# Side-chain swaps in a minibinder against a Rap1a immunity protein domain

The target was a Rap1a immunity protein domain-containing protein from Oceanospirillaceae.

Target sequence: MKFIYGLLVATLVMSPLLASESEIETKYHAFGMGVTKCVEVNENIEKEEFQFVLKVWLTGYMTAVNSILNKHSIGLSGPDIGRSIEAIRSYCTVPSNEQGSISEAAETYWRGRINEMTTTVAQ

Starting minibinder: MTEEEIESLKRKAKALVIDYIKSQGIDVTEDDEFDISVKAKADKDGEYYNIYADVYAEKSGYYAPYLLRYIPSDGPTLKLFLFNGSIITERL

The two are predicted to dock like this:
Amino acid sequence: MKFIYGLLVATLVMSPLLASESEIETKYHAFGMGVTKCVEVNENIEKEEFQFVLKVWLTGYMTAVNSILNKHSIGLSGPDIGRSIEAIRSYCTVPSNEQGSISEAAETYWRGRINEMTTTVAQ
Amino acid sequence: MTEEEIESLKRKAKALVIDYIKSQGIDVTEDDEFDISVKAKADKDGEYYNIYADVYAEKSGYYAPYLLRYIPSDGPTLKLFLFNGSIITERL
Repeated sequence: MKFIYGLLVATLVMSPLLASESEIETKYHAFGMGVTKCVEVNENIEKEEFQFVLKVWLTGYMTAVNSILNKHSIGLSGPDIGRSIEAIRSYCTVPSNEQGSISEAAETYWRGRINEMTTTVAQ
Repeated sequence: MTEEEIESLKRKAKALVIDYIKSQGIDVTEDDEFDISVKAKADKDGEYYNIYADVYAEKSGYYAPYLLRYIPSDGPTLKLFLFNGSIITERL
């Protein structure tokens, strides 16, 4: 449990800086749909079965994020489901992300969303 | 299936999903937003239809995707697949 969230936060903060400077092969634990590669996403994202499994995975993930965000009176809602799918689609269309995964694409969207919500709450 | 048959099936799927969600103590009604699609499938045992019902119940803060299956050759039947592995079956 801490492994996923710790990797997401630490990886997002540190990985872009380190990964852009060198190729680092690391192994970390992602679960379920999250391990699916962008090559497979690009082939399947329009299929109803694929989207159903993706939505199940996303809503579980969003619930976990909300359980953490609850202390700050902010949270993800229904519109974020569709926005997450679009973010994953967009991430995977970038050629350099071909070896990326659904979990990495979701991290990119969620980091930005959490930043937005945290900044807005300060107001 | 005809457009009329598809729309009738969507209404039955929606009703079954609403009944289930209500049985879990969650306030959902026909006025909430639902996105329902029906996709024809075939295997060795014949034709069936997957029904993908996405629930966007903003008032209750309840958002969930559901899978149902319509099997014309079995009665016919409409099945709702639950995350706990149970299946609610409605004979049509």

None of these binders was made or assayed, so every structure and outcome is a prediction.

## Design 1: K39R/Y52F/D54Y

In the starting binder, Lys39 on strand 1 touched target Glu48. On strand 2, Tyr52 lay against target Glu48 and Phe52, and Asp54 formed a salt bridge with target Lys55.

Computed binding went down, and the start was kept. The variant had no reliable pose. Tyrosine cannot replace the charge of Asp54, a plausible cause, though the other swaps may have contributed.

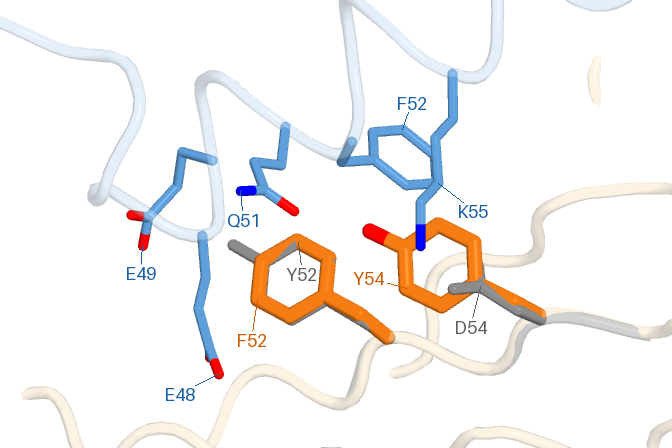
Y52F and D54Y near target Glu48, Phe52 and Lys55, with old side chains gray, new ones orange and target residues blue. The close-ups each come from a single predicted structure, whose polar contacts are dashed; the discussion ignores those that don't recur across predictions.

## Design 2: Y52H/Y56A/Y63N

Three binder tyrosines were replaced. Tyr52 had touched target Glu48 and Phe52, while Tyr56 on strand 2 and Tyr63 on strand 3 had rested on target Gly78.

Predicted affinity was lower than for the start, and the binder could not be placed with confidence. Shrinking three large side chains at once probably removed too much packing surface.

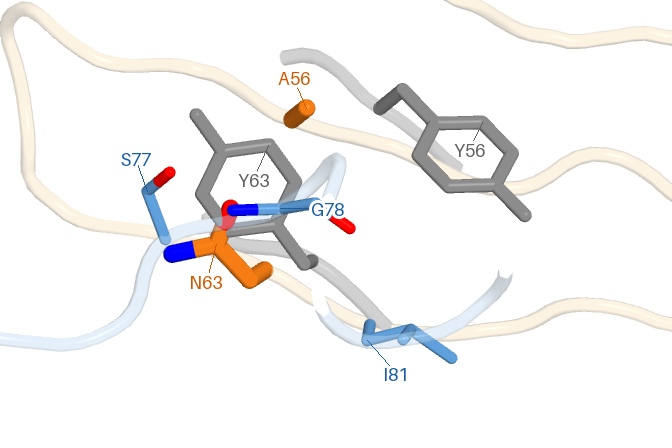
Y63N and Y56A beside target Ser77, Gly78 and Ile81.

## Design 3: D54T/Y63P/L67F

Binder Asp54 had paired with target Lys55, Tyr63 had met target Gly78, and Leu67 on strand 4 had leaned on target Phe52.

The design was inferior to the start by the score, with no dependable pose. Threonine lacks the charge for a salt bridge, and proline tends to disrupt a strand, so either could have been responsible.

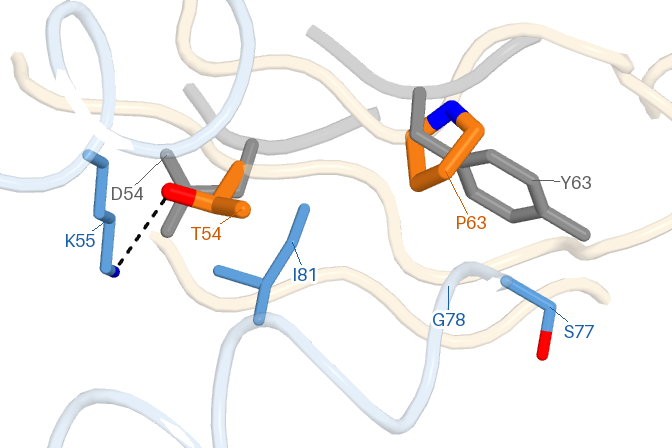
Y63P and D54T with target Lys55, Gly78 and Ile81.

## Design 4: I21V/T29S/S60A

Binder Ile21 in helix 1, Thr29 in a loop and Ser60 on strand 3 had no lasting contact with the target.

Computed binding was about unchanged, and the swaps were not kept. The new residues also stayed off the target, which probably explains why these conservative changes mattered so little.

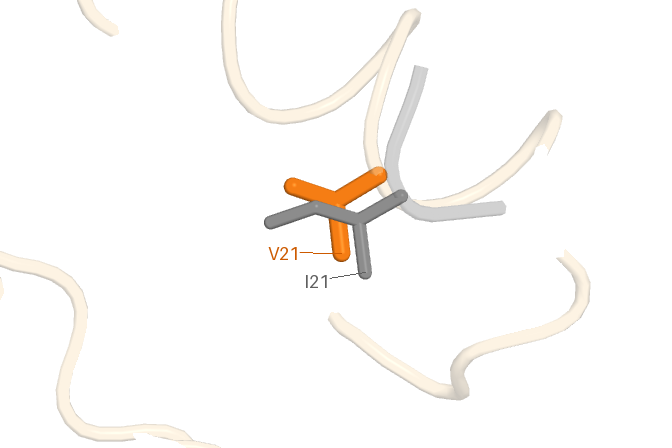
I21V, with no target residue near enough to be drawn.

## Design 5: K41R/P65L

Binder Lys41 on strand 1 had formed a salt bridge with target Glu49. Pro65, in a binder loop, had nestled against target Phe52, Lys55 and Val56.

The pair was expected to reduce affinity relative to the start, and no trustworthy complex emerged. Arginine preserves the positive charge, so the likelier culprit was the loss of the compact, rigid proline, though neither swap was tried alone.

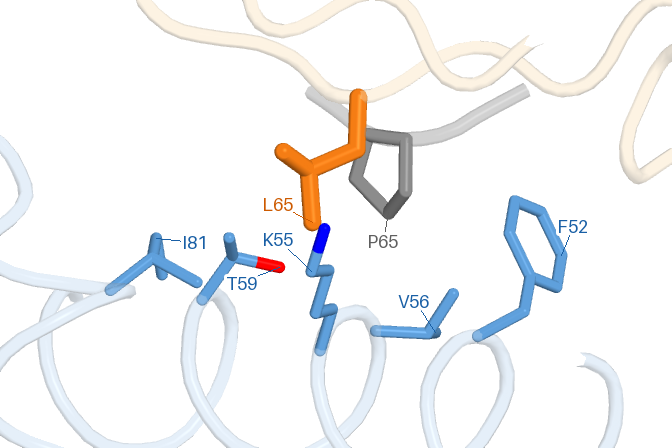
P65L among target Phe52, Lys55, Val56 and Thr59.

## Design 6: D54L/Y56N/Y63F

These swaps replaced the binder's acidic partner for target Lys55 and both tyrosines that had touched target Gly78.

Predicted affinity was lower, leaving the start as the best design so far. The pose was uncertain. Leucine is close to aspartate in size but offers lysine no countercharge, and asparagine may have covered target Gly78 poorly.

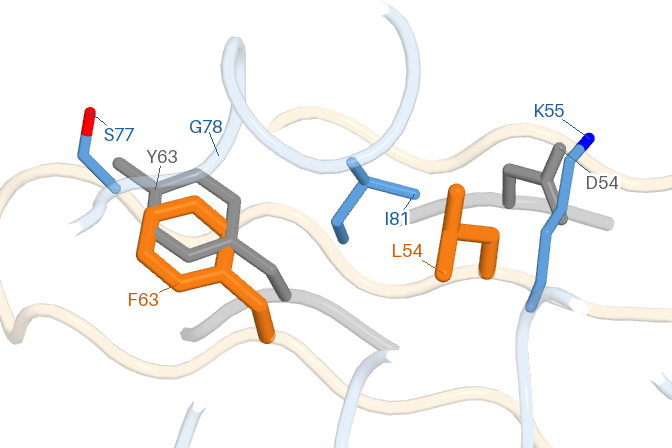
Y63F and D54L near target Lys55, Gly78 and Ile81.

## Design 7: G61N/L67K

Binder Gly61 on strand 3 had made no regular target contact, whereas Leu67 had lain against target Phe52.

Computed binding went up, and both swaps were carried forward. Lys67 still touched target Phe52, Asn61 made no steady contact, and binder Tyr52 gained a hydrogen bond to target Glu49. Lysine can lay its hydrocarbon stem along an aromatic ring, and its charge may have suited a target surface bearing Glu48 and Glu49. The contribution of each swap remained unresolved.

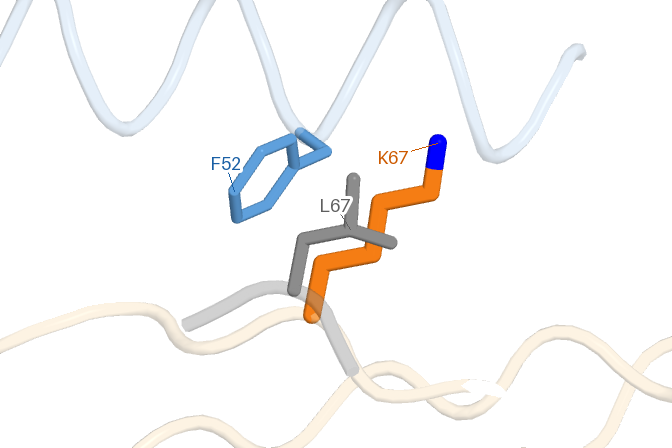
L67K against target Phe52.

## Design 8: S37K/D54W/P65F

Binder Ser37 on strand 1 had no steady partner. Asp54 had bridged to target Lys55, and Pro65 had fitted against target Phe52, Lys55 and Val56.

The result was far inferior to design 7 by the score, and its placement was unreliable. Two bulky aromatics probably crowded the target helix around Lys55, which also lost its countercharge.

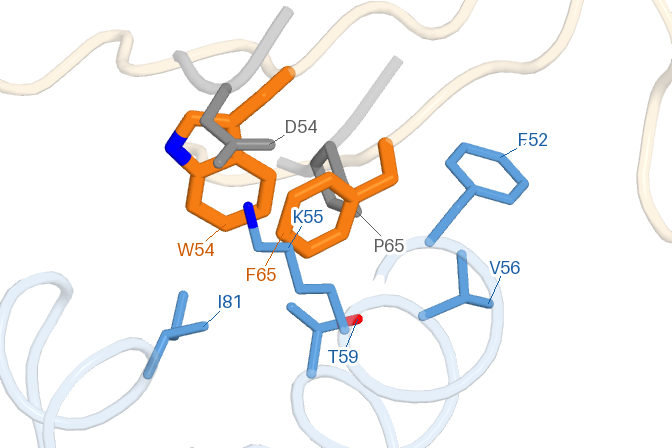
P65F and D54W facing target Phe52, Lys55 and Val56.

## Design 9: F34W/S37K/D54E

Phe34 and Ser37, on the binder's first strand, had not engaged the target, while Asp54 had paired with target Lys55.

Predicted affinity was higher than for design 7, making this the best design so far. Lys37 formed a new salt bridge with target Glu48, Glu54 kept the one with target Lys55, and Trp34 made no lasting contact. Binder Tyr56 also reached target Pro79, and Tyr63 reached target Thr59 and Ile81. Adding one charge pair while preserving another probably helped. S37K had also appeared in design 8, pointing to the aromatics as the trouble there.

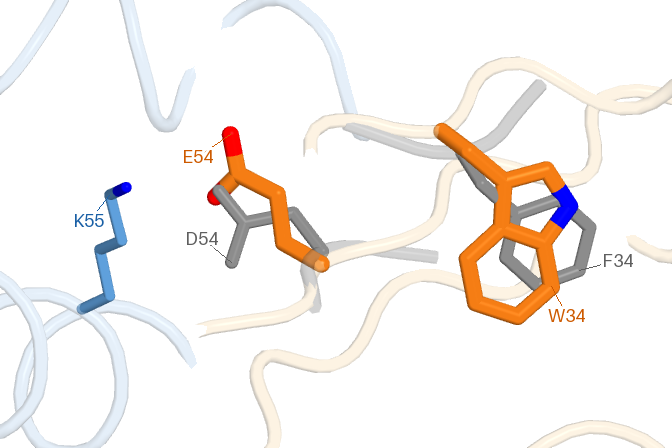
D54E and F34W, shown with target Lys55.

## Design 10: E58P/A64G/F83D

Binder Glu58 on strand 2 and Ala64 in a loop had no stable target contacts. Phe83, in another binder loop, had touched target Val56.

Together the swaps were expected to enhance affinity over design 9, and all were kept. The pose shifted, with Gly64 just grazing target Thr59 and neither Pro58 nor Asp83 holding a contact. Binder Ser60 gained a backbone-to-backbone hydrogen bond with target Gly78. Binder Tyr62 settled onto target Thr59 and Gly78, as Tyr63 left target Thr59 and Ile81. Proline restricts a backbone and glycine loosens it, so they may have reseated strand 3, although removing Phe83 could also have allowed the move.

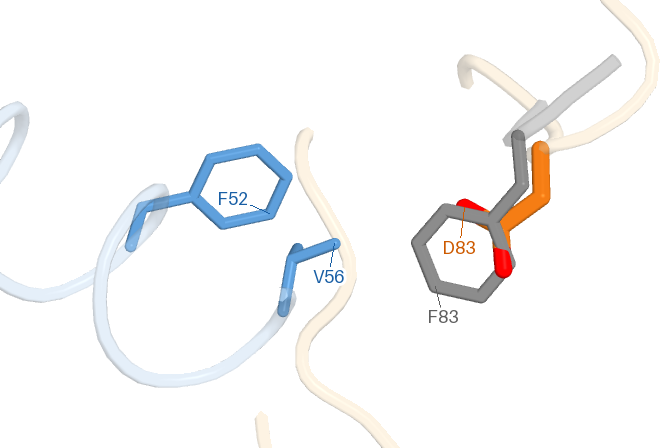
F83D near target Phe52 and Val56.

## Design 11: K22R/K39V/I71L

Binder Lys39 had touched target Glu48. Lys22 in helix 1 and Ile71 on strand 4 lay outside the binder's contact surface.

The design was level with design 10 by the score and was not adopted. Val39 still met target Glu48, the other new residues stayed clear, and binder Tyr62 lost its contact with target Gly78. Position 39 apparently did not need a positive charge.

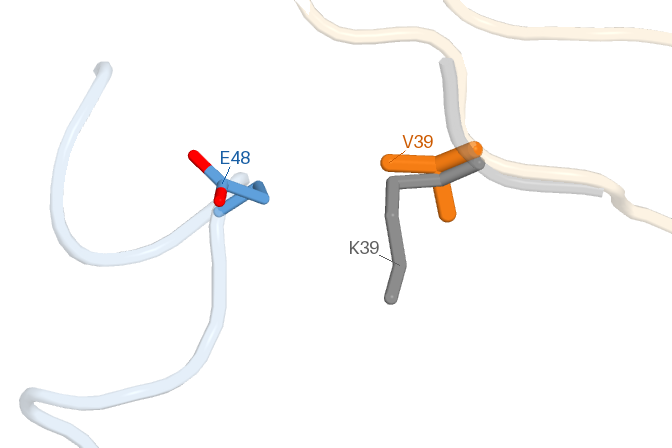
K39V beside target Glu48.

## Design 12: K37H/E54D/Y62N

Binder Lys37 and Glu54 had formed salt bridges with target Glu48 and Lys55, respectively. Tyr62 had covered target Thr59, Gly78 and Ile81.

Computed binding went down sharply from design 10, with no credible pose. Histidine is mostly uncharged and asparagine has no ring, so both a charge pair and a packing surface were probably lost. Aspartate at 54 had reached target Lys55 in earlier designs, making it a less obvious suspect.

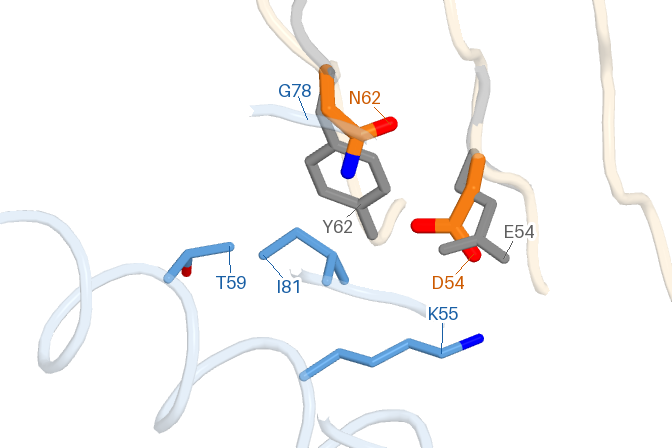
Y62N and E54D laid onto the earlier design's pose, with target Lys55, Thr59, Gly78 and Ile81.

## Design 13: K39V/D45N/Y56L

Binder Lys39 had contacted target Glu48, loop residue Asp45 had no steady partner, and Tyr56 had rested on target Gly78 and Pro79.

This design was superior to design 10 by the score and became the best design so far. Val39 and Leu56 kept their predecessors' contacts, Asn45 made none, and binder Tyr52 lost its hydrogen bond to target Glu49. The contacts did not explain the gain. K39V had been part of a neutral set in design 11, hinting at Y56L or D45N; leucine may have fitted the target's glycine and proline more snugly.

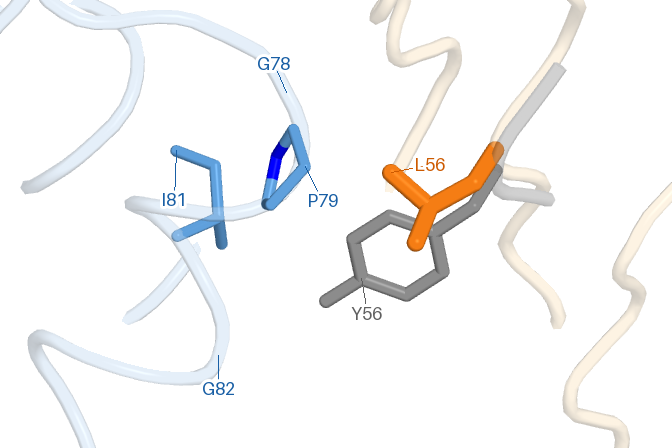
Y56L next to target Gly78, Pro79 and Ile81.

## Design 14: K37E/L56P/S60V

Binder Lys37 had paired with target Glu48, and Leu56 had touched target Gly78 and Pro79. Ser60 had shared a backbone hydrogen bond with that glycine and lain against that proline.

Predicted affinity was much lower than for design 13, and the pose was unresolved. Glu37 probably repelled target Glu48, while Pro56, lacking a backbone amide hydrogen, may have distorted strand 2.

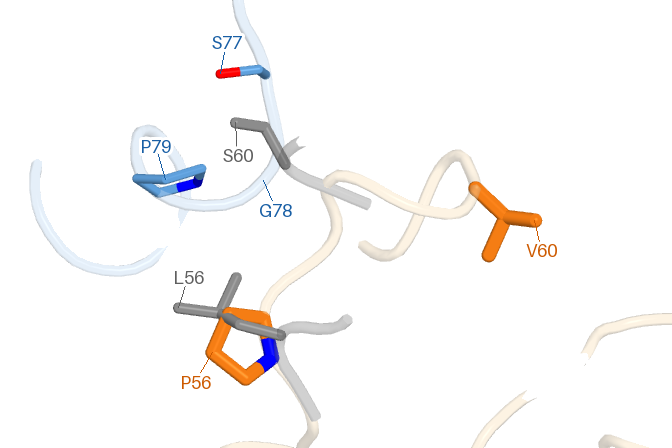
S60V and L56P overlaid on the earlier design's pose, near target Ser77, Gly78 and Pro79.

## Design 15: K37R/S60A/Y62F

Binder Lys37 had bridged to target Glu48. On strand 3, Ser60 had met target Gly78 and Pro79, and Tyr62 had spanned target Thr59, Gly78 and Ile81.

These swaps were expected to reduce affinity greatly compared with design 13. No reliable pose was available to explain so large a loss from such conservative changes. The two hydroxyls may have supported the local shape, or arginine may have fitted poorly. S60A had seemed harmless in design 4, but that was before Ser60 joined the interface.

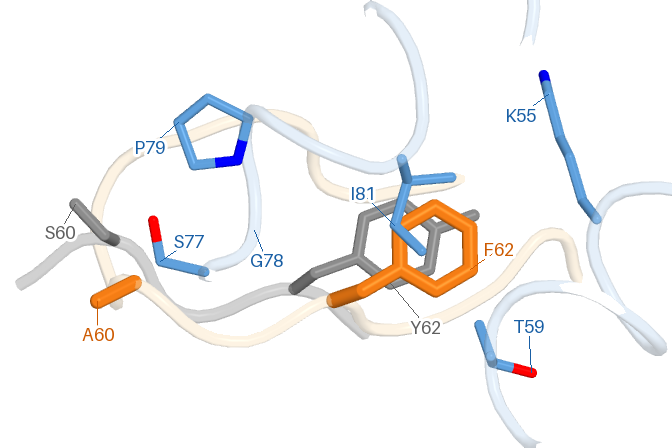
Y62F and S60A placed on the earlier design's pose, with target Thr59, Gly78, Pro79 and Ile81.

## Design 16: L56V/P65M/K67L

Binder Leu56 had contacted target Gly78 and Pro79. Pro65 had sat against target Phe52, Lys55 and Val56, with binder Lys67 sharing the Phe52 ring.

Relative to design 13, computed binding went down steeply, and no convincing complex was found. Valine has less reach than leucine, methionine cannot stiffen a loop as proline does, and K67L undid a swap from design 7. Any of these could have contributed.

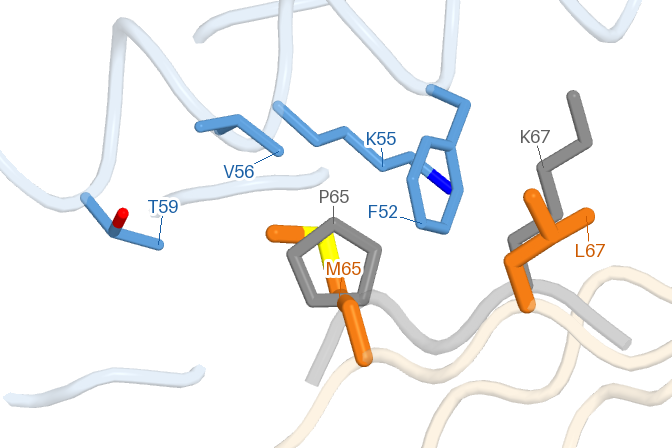
P65M and K67L by target Phe52, Lys55 and Val56.

## Design 17: E54K/N61V/K67Y

Binder Glu54 had held the salt bridge to target Lys55, Asn61 had only brushed target Gly78, and Lys67 had lain along target Phe52.

By the score, the variant was far inferior to design 13, and it had no secure pose. The simplest reading was that Lys54 turned attraction to target Lys55 into repulsion, although that swap was not isolated.

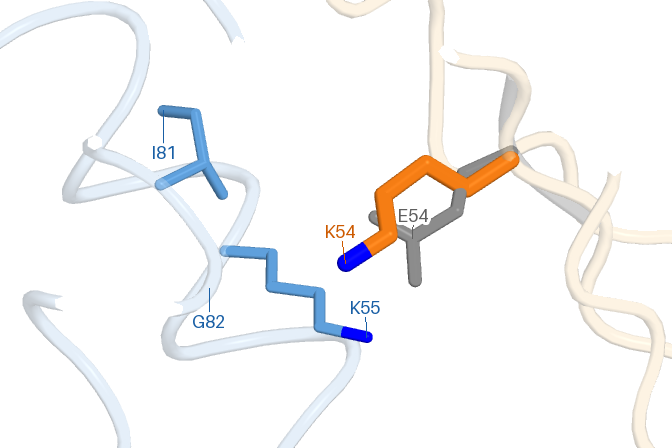
E54K superimposed on the earlier design's pose, with target Lys55, Ile81 and Gly82.

## Design 18: V39I/N61V/P65T

Binder Val39 had touched target Glu48, Asn61 had skimmed target Gly78, and Pro65 had contacted target Phe52, Lys55 and Val56.

Predicted affinity was far lower than for design 13, and the binder's position was uncertain. Every design that replaced Pro65 had fared worse, suggesting that its ring mattered. N61V, shared with design 17, could also have been costly.

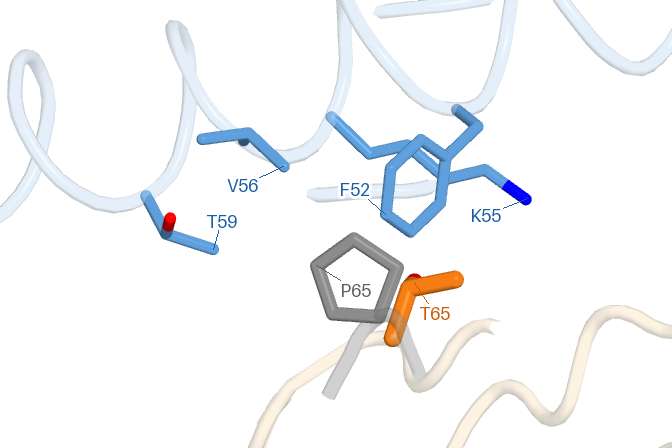
P65T opposite target Phe52, Lys55, Val56 and Thr59.

## The final design

Design 13 was the best overall, with predicted affinity far higher than the start and a confidently modelled interface. It carried F34W/S37K/K39V/D45N/D54E/Y56L/E58P/G61N/A64G/L67K/F83D.

Final sequence: MTEEEIESLKRKAKALVIDYIKSQGIDVTEDDEWDIKVVAKADKNGEYYNIYAEVLAPKSNYYGPYKLRYIPSDGPTLKLFLDNGSIITERL

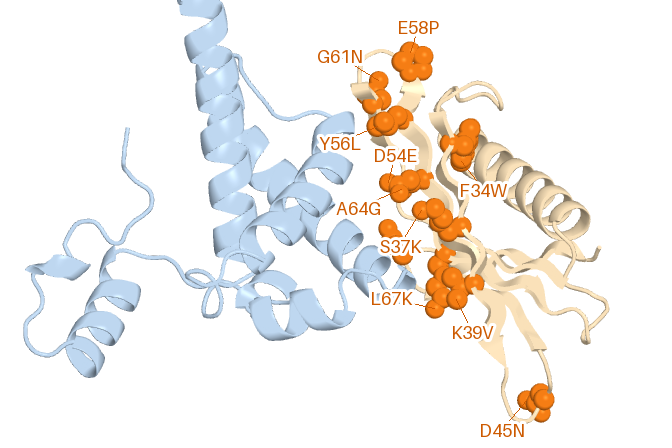
The whole final complex, with the target pale blue, the binder pale orange and side chains that differ from the start as orange spheres.

## What the predictions favored

Because swaps always came in groups, these preferences were inferred from patterns across designs.

At the target's charged helical face, the predictions favored complementary charges: lysine at binder position 37 for Glu48, lysine at 41 for Glu49, and an acid at 54 for Lys55, with glutamate in the best designs. Valine sufficed at 39. Around target Phe52, they favored a tyrosine ring at binder position 52, a compact proline at 65 and the long side chain of lysine at 67.

Near target Gly78, they favored close packing and a suitable backbone shape. Binder Leu56 covered target Gly78 and Pro79, Ser60 supplied the backbone hydrogen bond, and Tyr62 spanned target Thr59, Gly78 and Ile81. Binder Pro58 and Gly64 may have helped position this segment.

The changes to avoid were those that accompanied lower predicted affinity: reversing the charge at binder position 37 or 54, removing the acid at 54, replacing Pro65, putting proline at 56 or 63, shrinking 56 to alanine or valine, or placing an aromatic at 67. Once positions 37, 60 and 62 all engaged the target, even conservative swaps there, made together, were strongly disfavored.